Student: The target is the non-specific DNA-binding protein Dps from Bacillales: MAKRQTANIKGTSAKNMEKELNEQLANLHVLYIKLHNYHWYIKGQHFFSLHEKFEEMYDKVKGHIDEYAEQMLVVQVKPLATMKDYLQVATIDEATGNKSEEEMVKDLSEDLQRMSADLYEVMEQLEDKQAMSLADAIQEIARDFQKDDWMLRAYLDKE

The starting minibinder is: MNRAEAQRAIRREIRKALEMAEDMLRGGDVTVAQLIEQVARAAKKAKGYDREVYIYARSIWYAIRNFDDDGRVPRSLLRYVRDLLRRLLQ

Tutor: All structures and binding outcomes here are computational estimates, and none has been measured.

Student: Do the binder swaps Ile55→Asn, Tyr56→Gln, Ile60→Val and Ala63→Gly improve or worsen predicted binding?

Tutor: They worsen predicted binding greatly, leaving no reliable pose. In binder helix 3, Ile55 and Tyr56 cover the target's Ala117 and its neighbours. Smaller polar replacements may cover them poorly, and glycine can destabilise helices. We keep the start as the working design.

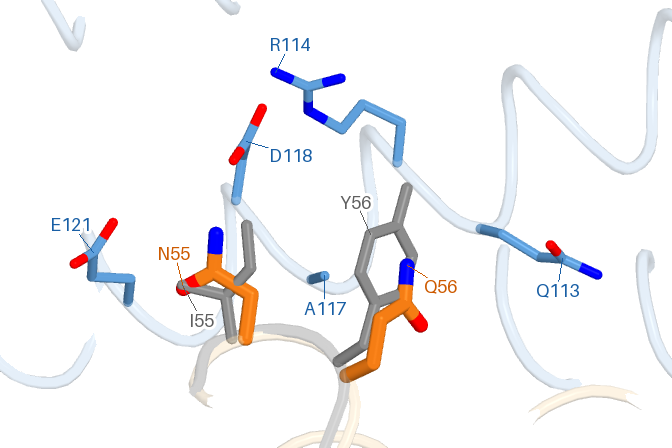
Ile55→Asn and Tyr56→Gln overlaid on the earlier pose near Ala117 and Glu121, with old side chains gray, new ones orange and target residues blue. Each close-up shows one of several predicted models, with close polar atoms joined by dashes; the discussion ignores those that don't recur across predictions.

Student: Are Tyr62→His, Ala63→Val and Tyr80→Gln favourable?

Tutor: No, the prediction is strongly unfavourable, with no convincing complex. Tyr62 normally lies against the target's Tyr120, Met123 and Glu124. Tyr80, in helix 4, rests on target Trp150 and Arg153 and hydrogen-bonds to Asp149. Losing both broad rings plausibly hurts, though valine could contribute.

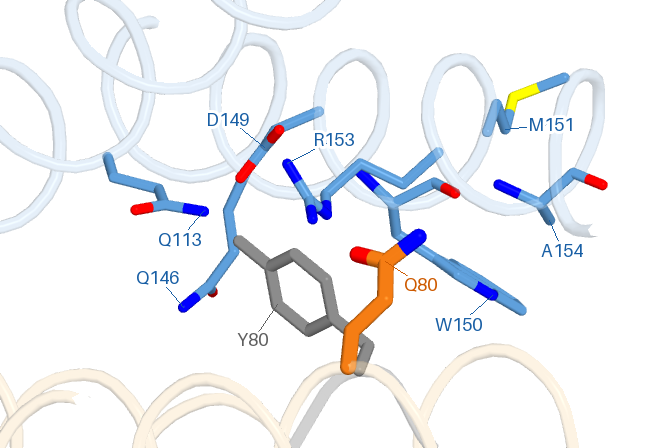
Tyr80→Gln overlaid on the earlier pose near target Asp149, Trp150 and Arg153.

Student: Is the mutant with Arg58→Ala, Tyr80→Asn, Leu84→Lys and Arg87→Lys better, worse or the same?

Tutor: Far worse in the prediction, which cannot place it confidently. It gives up Tyr80's ring, Arg58's salt bridge to target Glu124 and Leu84's nonpolar contact with target Gln113. No single swap can be blamed.

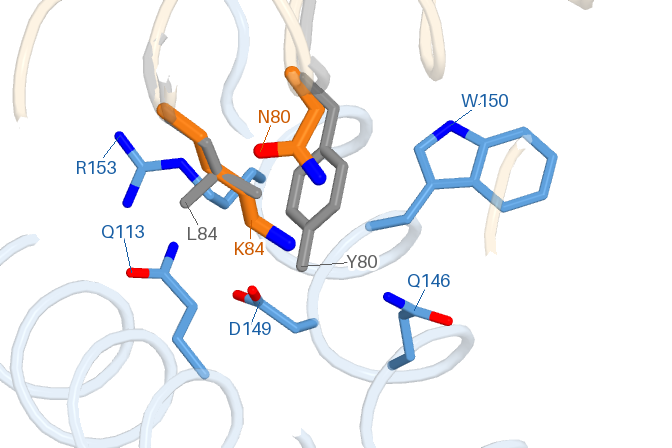
Tyr80→Asn and Leu84→Lys overlaid on the earlier pose near target Gln113 and Trp150.

Student: Would Ile55→Leu, Ser59→Ala, Asp70→Glu and Arg72→Leu be expected to raise or lower binding?

Tutor: They are predicted to raise it, so this becomes the working design. Leu55 keeps contact with target Glu121 but leaves Ala117. Ala59 loses serine's side-chain hydrogen bond to target Gln146 but retains the backbone one. Binder residues 70 and 72 make no steady contact. Arg58 gains a bridge to target Glu121, while Arg51 loses one to Asp118. Leucine and alanine favour helices, which may help.

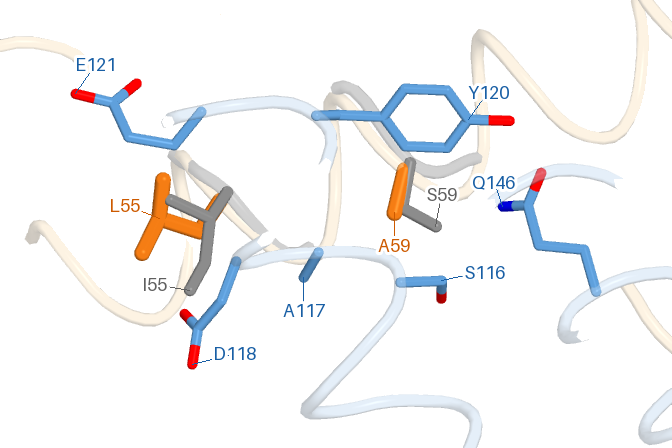
Ser59→Ala and Ile55→Leu beside target Ala117, Glu121 and Gln146.

Student: Does Leu55→Phe help or hurt?

Tutor: It is predicted to hurt badly, and no dependable pose remains. The spot against target Glu121 accepts leucine or isoleucine, so a rigid ring is probably too bulky.

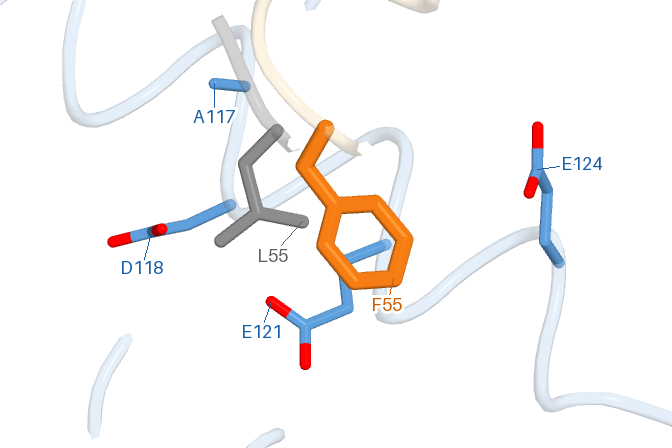
Leu55→Phe near target Ala117 and Glu121.

Student: Are Phe67→Met, Ser76→Arg and Arg79→Val favourable?

Tutor: No, they are computed to be very unfavourable, with no trustworthy docking. Phe67 contacts target Gln146, Lys147 and Trp150, and Ser76 hydrogen-bonds to that tryptophan. Arg79 pairs with the target's acidic Asp157 and Glu159. Valine cannot form those bridges, and arginine at 76 may crowd the tryptophan.

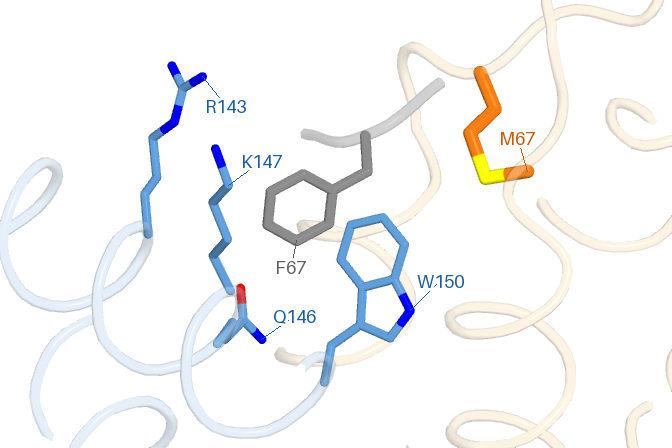
Phe67→Met overlaid on the earlier pose near target Lys147 and Trp150.

Student: How does Ala59→Leu with Tyr62→His and Asn66→Gln compare?

Tutor: Worse, by prediction. Leu59 touches more target residues, but His62 loses target Met123 and Glu124, and Gln66 loses hydrogen bonds to target Tyr120 and Gln146. Binder Arg58 also releases target Glu121. Perhaps the larger leucine props the helices apart.

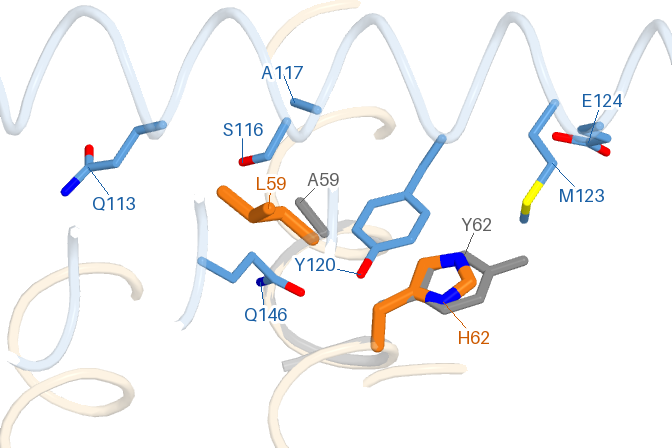
Ala59→Leu and Tyr62→His near target Ala117, Tyr120 and Glu124.

Student: Would Ala57→Leu, Asp68→His and Arg87→Lys raise or lower predicted binding?

Tutor: They are expected to raise it, and all three are carried forward. In the working design, Arg87 sits near the target's like-charged Arg153. Lys87 instead bridges to target Glu110, keeping the hydrogen bond to Gln113. The other two make no steady contact, though binder Glu70 gains a bridge to target Arg143. Better charge pairing may explain the shared gain.

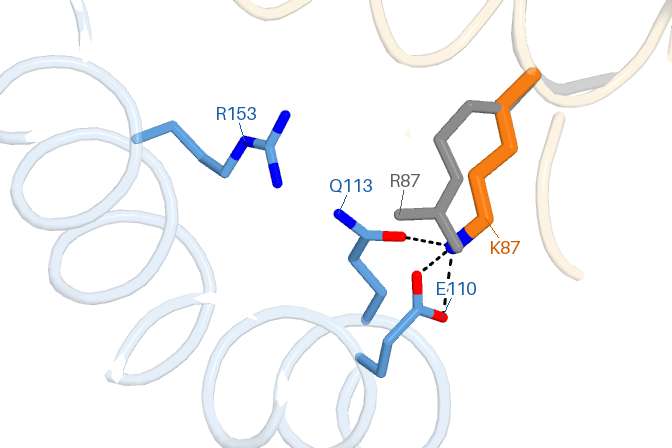
Arg87→Lys among target Glu110, Gln113 and Arg153.

Student: Do Ala63→Gln, Phe67→Leu, Glu70→Ile and Ser76→Gln improve or worsen things?

Tutor: They worsen the prediction sharply, and the pose becomes uncertain. Isoleucine cannot replace Glu70's bridges to target Arg143 and Lys147. Meanwhile Phe67 and Ser76, both against target Trp150, change shape, so several losses may combine.

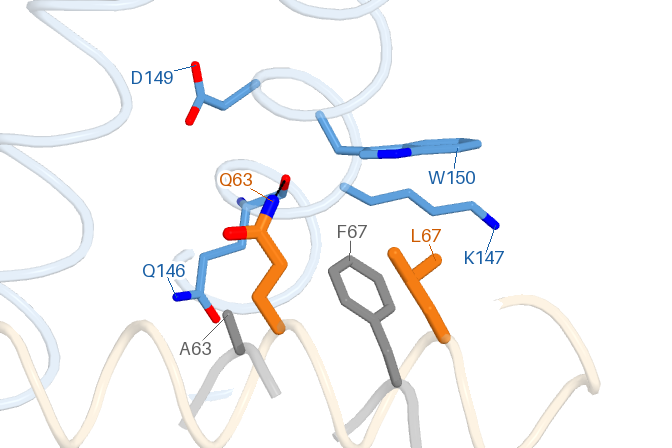
Ala63→Gln and Phe67→Leu near target Gln146, Lys147 and Trp150.

Student: Is Arg51→Phe a favourable swap?

Tutor: No, it is modelled as highly unfavourable, with no credible pose. Arg51 forms a salt bridge with target Glu121, which an uncharged ring cannot do. That suggests this position needs its positive charge.

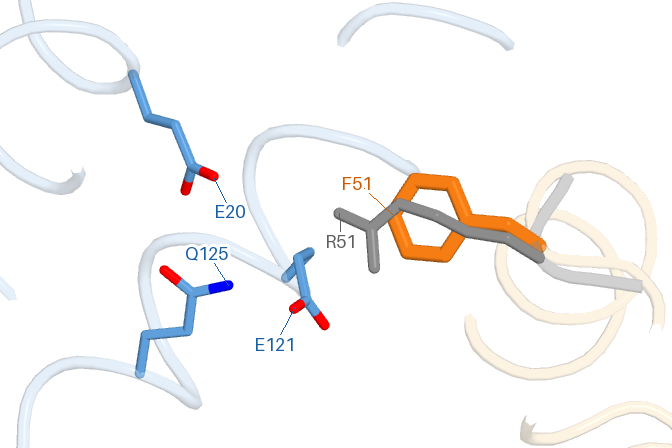
Arg51→Phe overlaid on the earlier pose near target Glu121.

Student: Is the Phe67→Tyr, Glu70→Phe and Lys87→Leu mutant better, worse or the same?

Tutor: Much worse, computationally, and it finds no settled placement. Nonpolar residues replace the charged partners of target Arg143, Lys147 and Glu110. That seems sufficient reason, although tyrosine's added hydroxyl near target Trp150 might matter too.

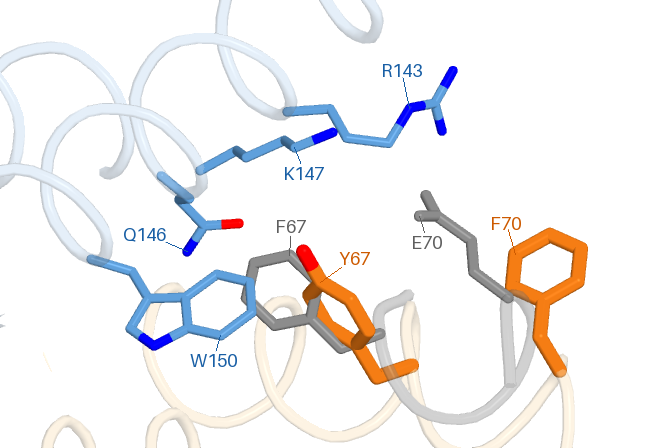
Phe67→Tyr and Glu70→Phe near target Arg143, Lys147 and Trp150.

Student: Would Leu77→Phe be expected to raise or lower binding?

Tutor: Raise it, the predictions say, and it joins the working design. Both residues rest against target Trp150 from helix 4. No new partner appears, but a flat aromatic ring probably fits the tryptophan more closely.

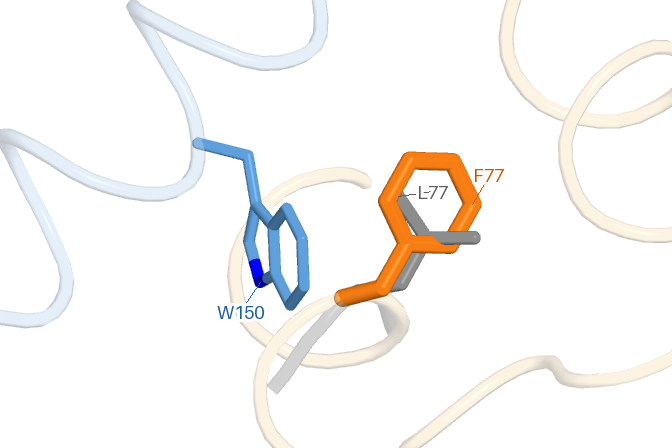
Leu77→Phe beside target Trp150.

Student: Does Glu70→Val improve or worsen modelled binding?

Tutor: It worsens predicted binding. The bridges to target Arg143 and Lys147 vanish, valine makes no lasting contact, and binder Phe67 slips off Lys147. This lone swap supports keeping an acid opposite that basic pair.

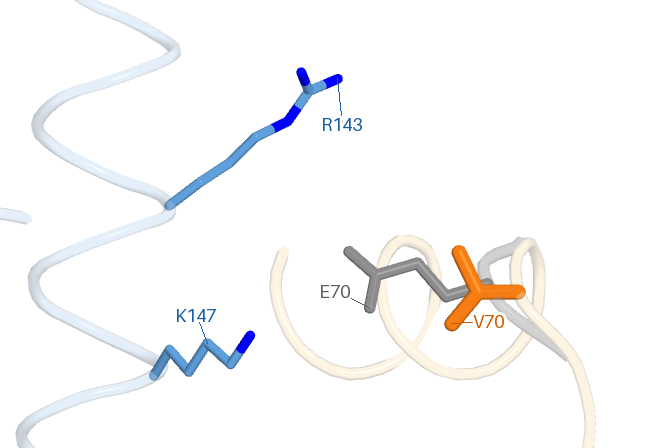
Glu70→Val near target Arg143 and Lys147.

Student: Are Tyr62→Ala, Pro74→Leu and Phe77→Lys favourable?

Tutor: No, strongly unfavourable in the model. Ala62 retains target Tyr120 but loses Met123 and the hydrogen bond to Glu124. In the binder's loop, Leu74 loses proline's contact with target Trp150. Lys77 still touches that tryptophan, but is probably a poorer partner than a ring.

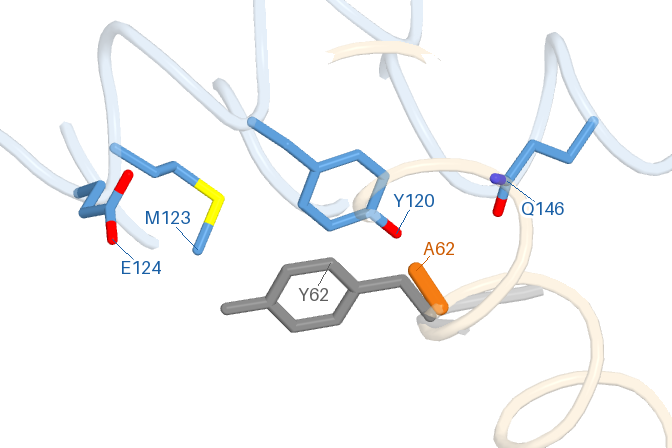
Tyr62→Ala near target Tyr120, Met123 and Glu124.

Student: Where does the mutant with Arg51→Pro, Tyr56→Leu, Phe77→Tyr and Arg79→Lys stand?

Tutor: It is predicted to be far worse. Pro51 loses the bridge to target Glu121 and may distort its helix. Leu56 only grazes target Ala117, losing Gln113 and Arg114. Tyr77 and Lys79 keep target Trp150 and Asp157 respectively, so suspicion falls on the first two swaps.

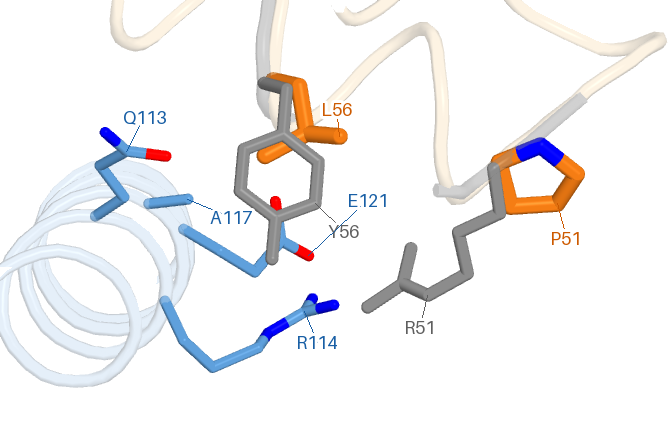
Tyr56→Leu and Arg51→Pro near target Arg114, Ala117 and Glu121.

Student: Would Glu19→Ala raise or lower predicted binding?

Tutor: Neither; expected binding is about unchanged. This helix 1 position has no steady target contact with either side chain, so we keep glutamate.

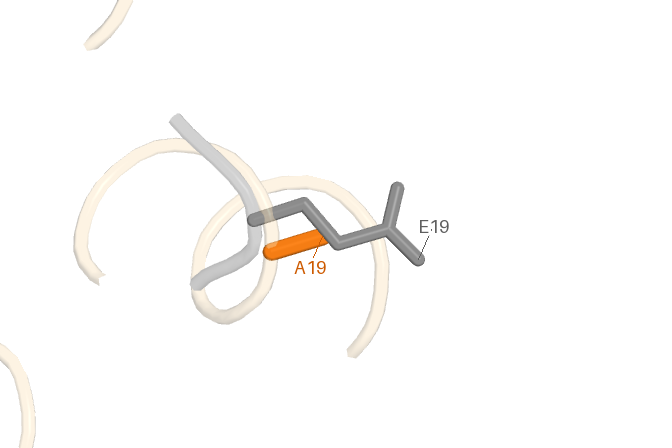
Glu19→Ala, with no target residue close enough to draw.

Student: Do Tyr56→Arg, Phe67→Met and Arg82→Leu improve or worsen computed binding?

Tutor: Neither; the prediction looks neutral, and they are not adopted. Arg56 bridges to target Glu110 and hydrogen-bonds to Gln113, but sits near the positive Arg114. Met67 keeps target Trp150 while losing Lys147, and Leu82 loses the bridge to target Glu159. Gains may offset losses. It also suggests Met67 alone did not sink the earlier mutant containing it.

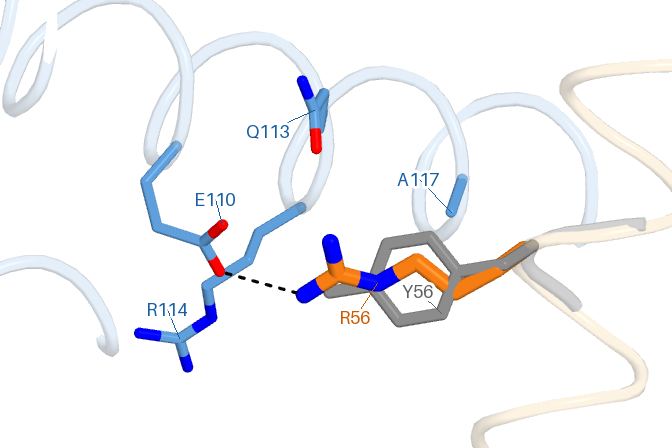
Tyr56→Arg among target Glu110, Gln113, Arg114 and Ala117.

Student: Is Asp29→Gly favourable?

Tutor: It is predicted to be neutral. Neither residue at this loop position engages the target steadily, so aspartate stays.

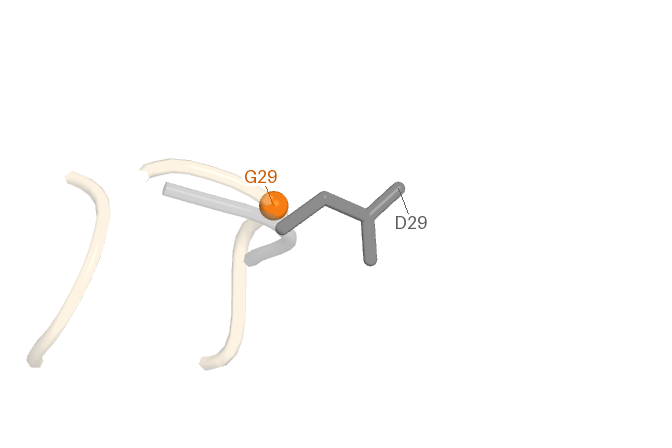
Asp29→Gly, with no target residue close enough to draw.

Student: Which design is best overall?

Tutor: The working design, with Ile55→Leu, Ala57→Leu, Ser59→Ala, Asp68→His, Asp70→Glu, Arg72→Leu, Leu77→Phe and Arg87→Lys. It has a confidently modelled interface and is predicted to bind far better than the start.

Its sequence is: MNRAEAQRAIRREIRKALEMAEDMLRGGDVTVAQLIEQVARAAKKAKGYDREVYLYLRAIWYAIRNFHDEGLVPRSFLRYVRDLLRKLLQ

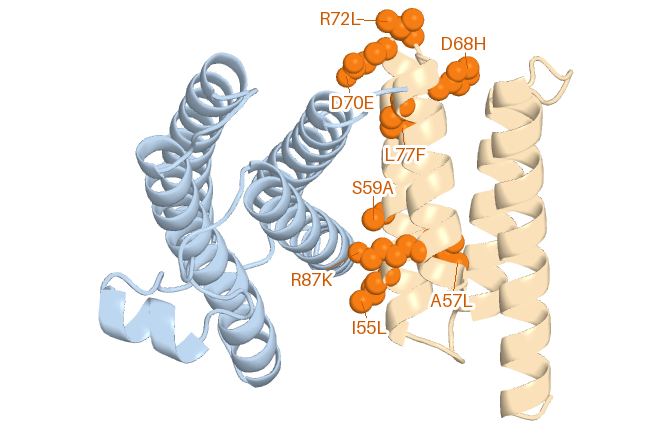
The final complex, with the target pale blue, the binder pale orange and changed side chains as orange spheres.

Student: What does this target want from a binder?

Tutor: The predictions favour binder helices 3 and 4 and their connecting loop surrounding target Trp150 with Phe67, Pro74, Ser76, Phe77 and Tyr80. They also favour Tyr62 and Asn66 against target Tyr120, a compact Leu55 and Ala59, and tyrosine or possibly arginine at 56.

They prefer charges that complement the target: binder Arg51 and Arg58 opposite Glu121 and Glu124, binder Glu70 opposite Arg143 and Lys147, and binder Arg79 and Lys87 opposite Asp157 and Glu110.

Single swaps argue most clearly for phenylalanine at 77, and against a ring at 51 or 55 or valine at 70. Shrinking Tyr62 or Tyr80 also looks best avoided, though that evidence comes only from combined swaps.